Interviewer: The target is Immunity protein 63 domain-containing protein, from Weeksellaceae: MESQKLEIQINELADKIDVPLGLIPKINEANDYAKPFIDVGVGDIFYYVIRECGVEYERILYKDKDELLYRIFKDITFEMVANDELKNRNNHQDFRIILFKKQEELMRLLDDHWGGLIKSENDKYME
The starting minibinder is: NKKEEIEEVKKEGIAAWKAIEEFFADAQKFLKELEEKAKEEGESKEEIEEVAERERRKLINEYMKEQRKFDKRMKKAEQ

Backbone model:
């Protein structure tokens, strides 16, 4: 029940910015390609998990679904914009600036508050 | 002193991002050369894109690992 509601929310947000299917995290299903997946715990507790080659190196607890969704799409949008920038062979601009700007734009399309949050986080690295 | 620790972590993060930017630029040159060599050897567009996608995924995973390490350190410093 809770995993179905979460999956629906993830897919609805992903559709808004045309997320490739391979970037959408699985729920209660591990992967070994360092792609995040989500374990749903008891009582509306969520774990954001990253595993590579059978080794689990991150397991982050979320009690707030909105905070989990923010983290999910923070990572998705970064991967989307990084992939686009790696395809651009003639880019002479600062990749940090380009990545942060494009990531913020995508996050703001999902939720204006998320746009403000990601901008605030990324600005810490520009000073 | 938490304020000094936060400032130290910020400096490390900026330096790490600059190093990653240089790596990212080198990765673009590598991927371009990989694609050109594959074209010269007569590989199909599908084969070239499959290899390029795999290499891009590896490079992006490296970026994300470093960013996650830094985010963890920043959160600890801000506590």
């Amino acid at each position: 029940m809770e995993s179905q509601k979460l999956e629906i929310q993830i897919n609805e947000l992903a559709d808004k910015i045309d997320v490739p299917l391979g970037l959408i995290p699985k729920i209660n299903e591990a992967n070994d390609y360092a792609k995040p997946f989500i374990d749903v715990g008891v009582g509306d507790i969520f774990y954001y998990v990253i595993r590579e080659c059978g080794v689990e190196y991150e397991r982050i607890l979320y009690k707030d679904k909105d905070e989990l969704l923010y983290r999910i799409f923070k990572d998705i949008t970064f991967e989307m914009v990084a992939n686009d920038e790696l395809k651009n062979r003639n880019n002479h601009q600062d990749f940090r600036i380009i990545l942060f700007k494009k990531q913020e734009e995508l996050m703001r399309l999902l939720d204006d508050h998320w746009g403000g949050l990601i901008k605030s986080e990324n600005d810490k690295y520009m000073e | 002193n938490k304020k000094e620790e936060i400032e130290e972590v910020k400096k490390e993060g900026i330096a790490a991002w600059k190093a990653i930017e240089e790596f990212f630029a080198d990765a673009q040159k590598f991927l371009k050369e990989l694609e050109e060599k594959a074209k010269e050897e007569g590989e199909s567009k599908e084969e070239i894109e499959e290899v390029a996608e795999r290499e891009r995924r590896k490079l992006i995973n490296e970026y994300m690992k470093e960013q996650r390490k830094f985010d963890k350190r920043m959160k600890k410093a801000e506590q």

Designer: All structures and binding outcomes here are computed, not measured.

Interviewer: Binder M64 rests against target D75 and F78. Does M64->Y leave binding better or worse than the start, our first reference?

Designer: Worse, by prediction. Tyrosine keeps both contacts and hydrogen-bonds to D75, but binder I60 loses target N83 and L86, so the ring may disturb neighboring packing.

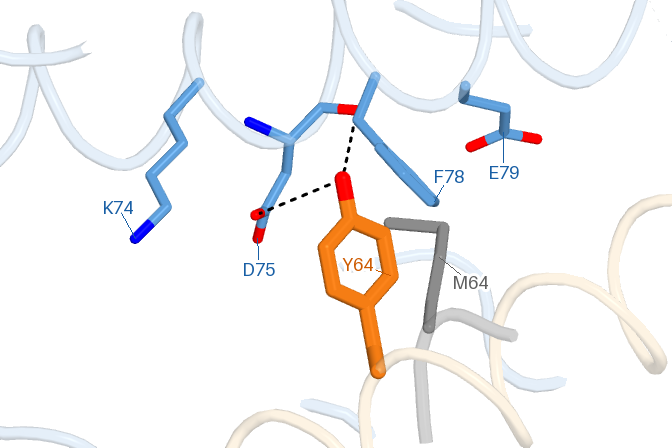
M64->Y beside target D75 and F78, with the old side chain gray, the new orange and target residues blue. Here and below, any dashes link polar atoms that lie close in one sampled model; the text follows the consensus of the predictions, so the two can differ.

Interviewer: Binder N61 grazes target Y33, and binder M74 has no steady partner. Is N61->R with M74->F affinity-enhancing, affinity-reducing or neutral?

Designer: Affinity-enhancing in the model, so it becomes the reference. Arginine meets target K35 and forms a salt bridge with E79, while phenylalanine finds no steady contact. Charge pairing may help, though neither edit is isolated.

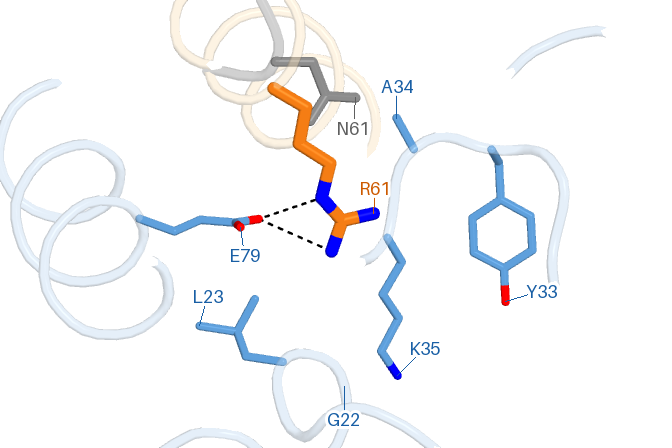
N61->R near target Y33, K35 and E79.

Interviewer: Binder A25 lacks steady contacts, while Q28 hydrogen-bonds to target E85's backbone and touches R89. Is A25->K with Q28->N bad news for binding?

Designer: No, the prediction is neutral, and the reference stays. Lysine finds no partner. Asparagine keeps R89 but loses the hydrogen bond, perhaps through shorter reach.

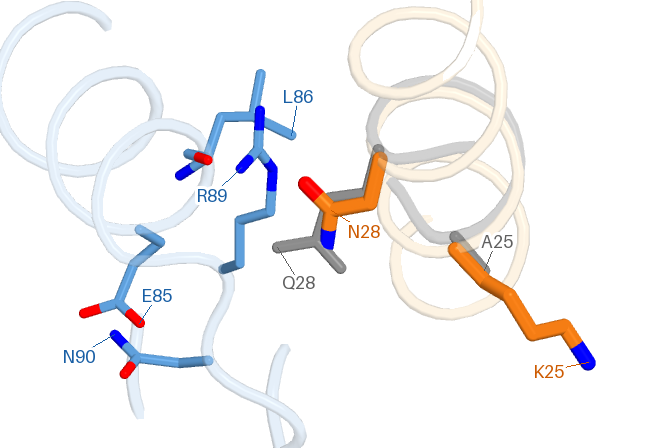
Q28->N and A25->K with target E85 and R89.

Interviewer: Binder F24 lies against target A82, L86, F95 and L99. True or false: F24->H strengthens binding.

Designer: True, predicted binding improves, making this the reference. Histidine touches target E85, L86 and F95, while binder W17 gains target F95 and L99. The smaller ring may let the tryptophan settle in.

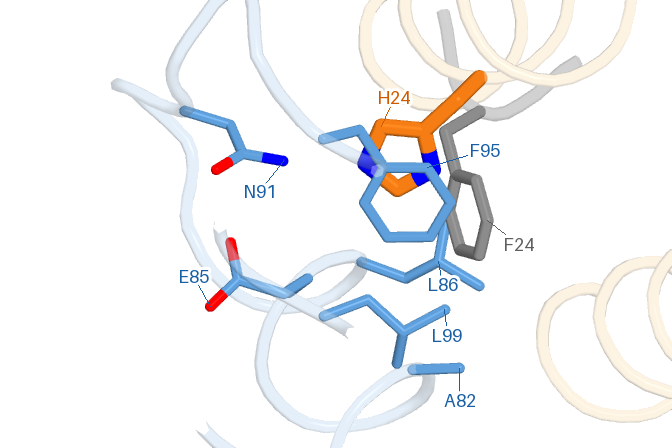
F24->H among target E85, L86, F95 and L99.

Interviewer: Binder G13 brushes target Y125, and binder W17 contacts target F78, F95, R96, L99, F100 and Y125. Is G13->A with W17->M an improvement or a regression?

Designer: A predicted regression. Alanine meets Y125, but methionine retains only R96 and Y125, probably leaving that largely hydrophobic pocket underfilled.

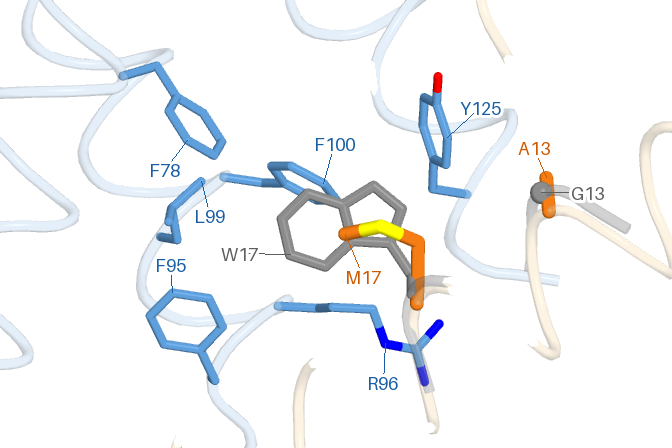
W17->M and G13->A with target F78, R96 and Y125.

Interviewer: Binder W17 occupies that pocket, and Q28 bonds to target E85's backbone. Does W17->L with Q28->R bind better or worse than the reference?

Designer: Neither; computed binding looks about equal, so the reference stays. Leucine keeps only target Y125, and arginine hydrogen-bonds to target R89's backbone. One edit may offset the other.

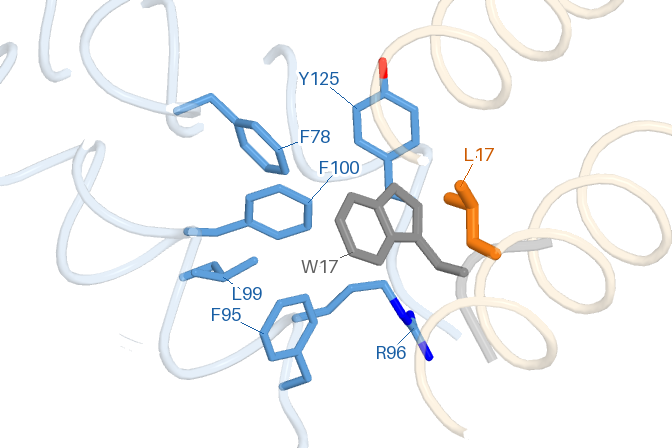
W17->L among target F78, F95 and Y125.

Interviewer: Binder I60 sits against target E79, A82, N83 and L86. Binder R68 pairs with target D75, near R71. How would you classify I60->E with R68->Q?

Designer: Strongly affinity-reducing, by prediction. No reliable bound arrangement emerges, so the new contacts are unknown. Placing a charge in a packed site and removing a salt bridge could both hurt.

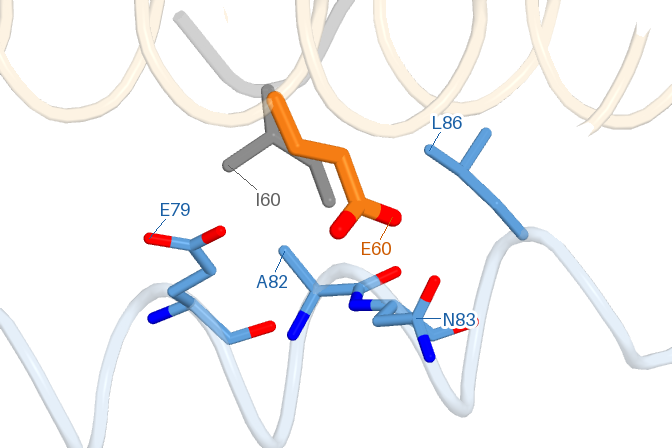
I60->E laid onto the earlier design's pose, beside target E79, A82, N83 and L86.

Interviewer: Binder E35 has no steady contact, while K65 pairs with target E52 and leans on Y57. Is E35->V with K65->Q bad news?

Designer: Yes, modelled binding suffers. Valine finds no partner and glutamine only skims Y57, so the lost salt bridge is a plausible cause.

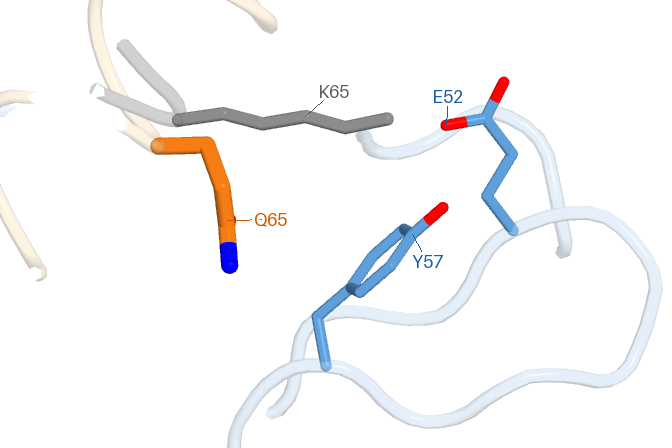
K65->Q beside target E52 and Y57.

Interviewer: Binder W17 fills its pocket, and F74 now rests on target K124 and Y125. True or false: W17->Y with F74->H strengthens binding.

Designer: False; predicted binding weakens. Tyrosine keeps only target R96, and histidine only K124. Both rings are smaller and more polar, and probably cover the hydrophobic surface less well.

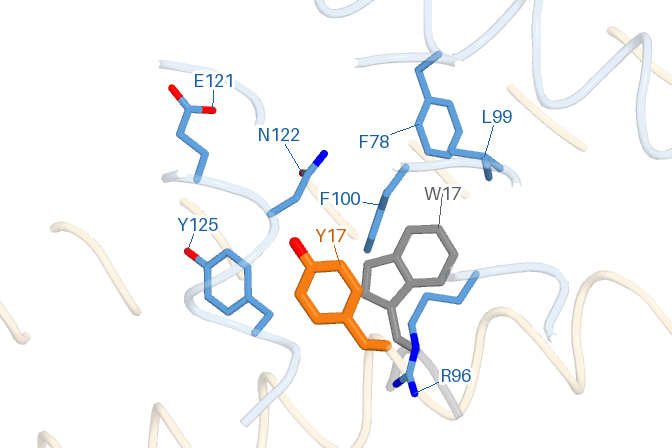
W17->Y among target F78, R96 and Y125.

Interviewer: Binder M64 touches target D75 and F78, and binder R68 pairs with D75. Is M64->I with R68->A an improvement or a regression?

Designer: A regression in the model. Isoleucine keeps both contacts, but alanine merely grazes target E58, and binder K72 loses its bridge to E58. Weaker pairing with this acidic patch may be responsible.

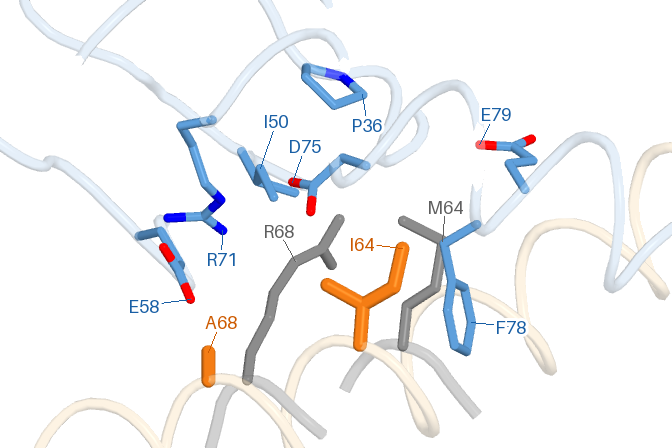
M64->I and R68->A with target E58, D75 and F78.

Interviewer: Binder L31 touches target L86, while binder E35 lacks a steady partner. Does L31->A with E35->K leave binding better or worse?

Designer: Far worse, as computed. Neither new residue holds a target contact. Alanine probably cannot reach L86, and lysine might repel target R89, which pairs with E35 in the starting design.

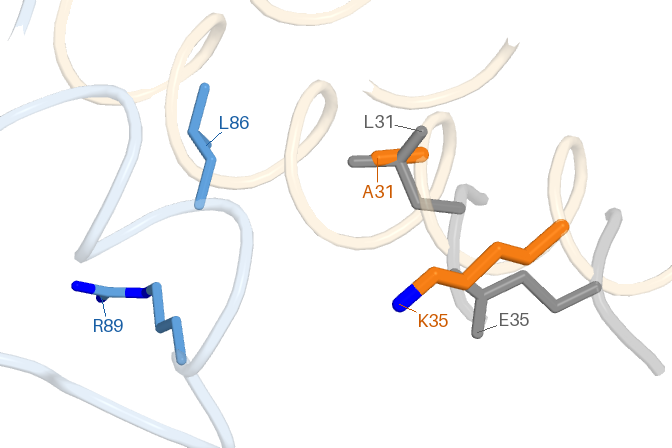
L31->A and E35->K with target L86 and R89.

Interviewer: Binder I60 contacts target E79, A82, N83 and L86, and binder E78 pairs with target K124. Classify I60->L with E78->D.

Designer: Affinity-reducing, by prediction. Leucine loses E79, and aspartate loses the salt bridge. The chemistry is conserved, so branching and reach probably matter.

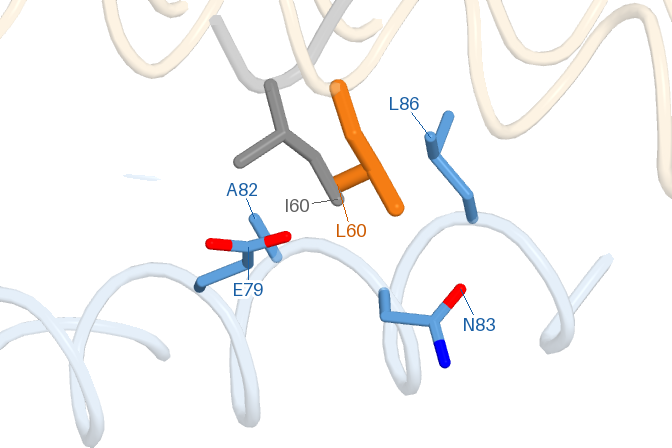
I60->L against target E79, A82, N83 and L86.

Interviewer: Binder F74 lies on target K124 and Y125. Frankly, is F74->Y bad news?

Designer: Yes, predicted binding suffers badly. Tyrosine keeps K124 but loses Y125, and binder I14 loses target M126. The added hydroxyl may fit poorly here, though the contacts hardly explain so large a drop.

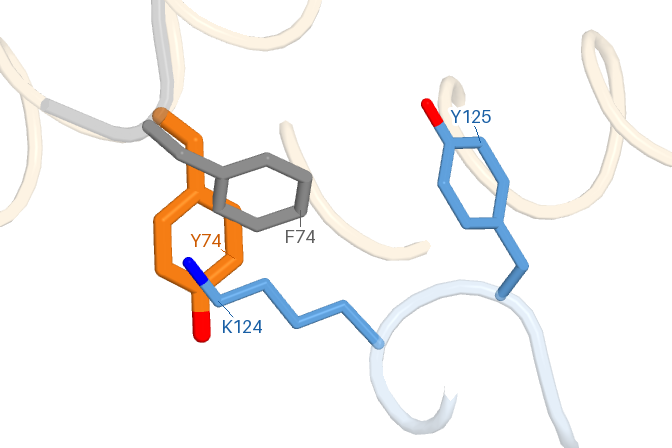
F74->Y beside target K124 and Y125.

Interviewer: Binder I14 touches target Y125, M126 and E127, and binder I60 spans target E79, A82, N83 and L86. True or false: I14->L with I60->A strengthens binding.

Designer: False; modelled binding gets much weaker. Leucine keeps only E127, and alanine only E79. Thinner packing on both binder helices is the likely cost.

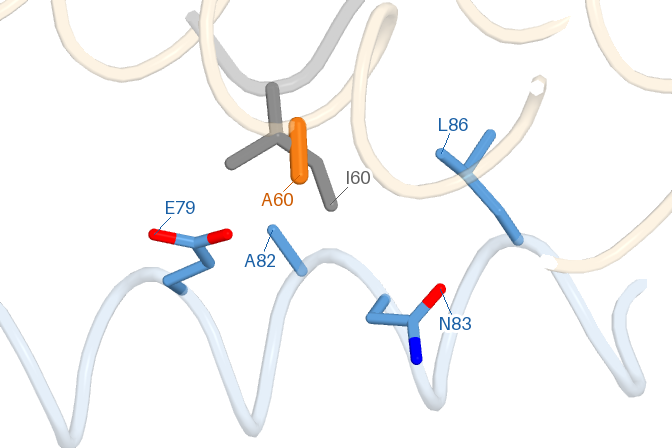
I60->A facing target E79, A82, N83 and L86.

Interviewer: With binder I14 on that same target tail and binder E35 unpaired, is I14->M with E35->K an improvement or a regression?

Designer: A large predicted regression. Methionine keeps target Y125 and E127 but loses M126, and lysine has no steady contact. Both designs with E35->K fare badly, suggesting an unfavorable charge without isolating it.

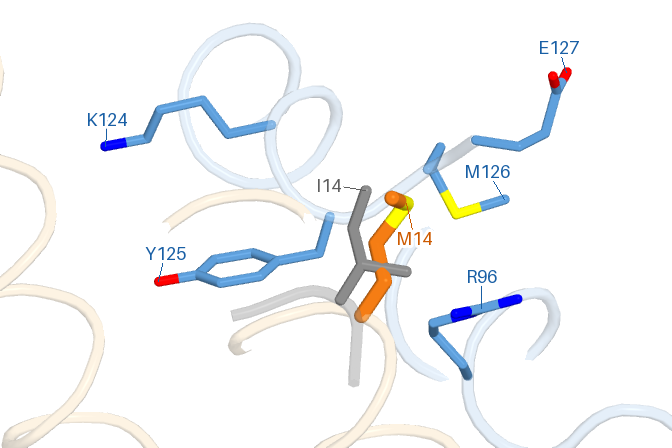
I14->M near target Y125, M126 and E127.

Interviewer: Binder R68 and K72 form salt bridges with target D75 and E58, respectively. Does R68->M with K72->R bind better or worse?

Designer: Far worse in the model. Arginine preserves the E58 bridge, while methionine touches target I50 and E58. That packing apparently cannot replace the charge pair with D75.

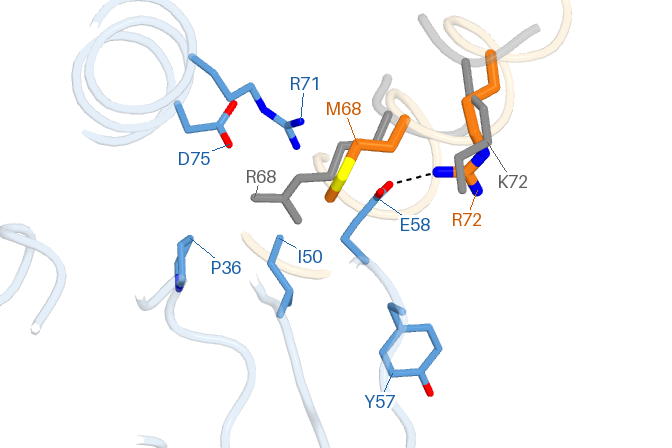
R68->M and K72->R with target I50, E58 and D75.

Interviewer: Binder M64 rests on target D75 and F78, and binder E78 pairs with target K124. Classify M64->N with E78->Q.

Designer: Strongly affinity-reducing, as computed. Asparagine only brushes target F78 and E79, and glutamine has no steady partner. Lost hydrophobic packing and lost charge pairing may both contribute.

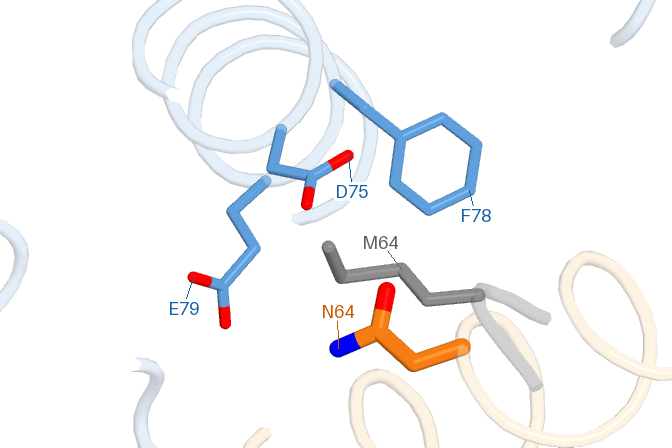
M64->N near target D75, F78 and E79.

Interviewer: Binder A25 has no steady contact, and Q28 bonds to target E85's backbone. Is A25->K with Q28->R bad news?

Designer: No, good news: predicted binding rises, and this becomes the reference. Arginine forms a salt bridge with target E85 and hydrogen-bonds to the backbones of E85, N88 and N91. Its reach and charge probably help, though the lysine, still without a partner, could contribute.

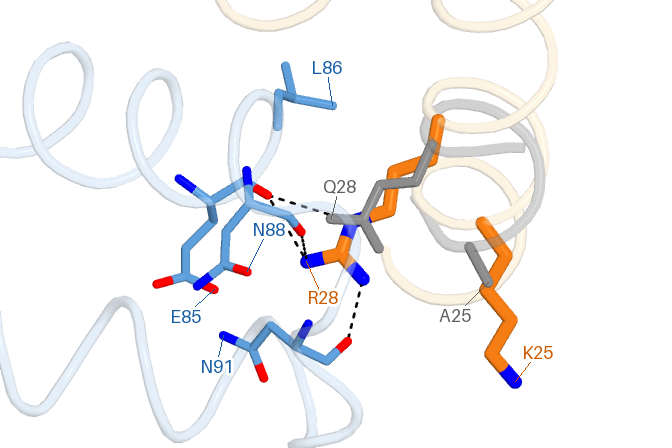
Q28->R and A25->K with target E85, N88 and N91.

Interviewer: Which design is best overall?

Designer: The one carrying F24->H, A25->K, Q28->R, N61->R and M74->F. It has a confidently modelled interface and is predicted to bind far better than the start: NKKEEIEEVKKEGIAAWKAIEEFHKDARKFLKELEEKAKEEGESKEEIEEVAERERRKLIREYMKEQRKFDKRFKKAEQ

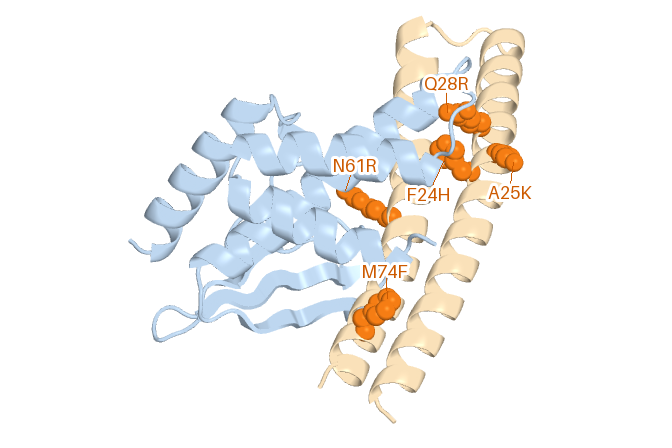
The final complex, with the target pale blue, the binder pale orange and side chains that differ from the start as orange spheres.

Interviewer: What does this target want from a binder?

Designer: The predictions favor closely fitted hydrophobic packing bordered by charge pairs. On the binder's first helix, that means isoleucine at 14 against the target's tail, tryptophan at 17 in the pocket around target F95, the compact histidine at 24, and leucine at 31 on target L86. On the second, it means isoleucine at 60 near target A82, flexible methionine at 64 on target F78, and phenylalanine at 74 on target Y125.

They also favor long, positive binder side chains at 28, 65, 68 and 72, facing target E85, E52, D75 and E58, and arginine at 61 by the target's Y33 loop. Binder glutamates at 21, 35 and 78 pair with target R96, R89 and K124.

In the binder, they disfavor tyrosine at 64 or 74. Paired edits argue, less certainly, against lysine at 35, reshaping 14 or 60, shrinking 17, 31 or 78, and removing the charges at 65, 68 or 78.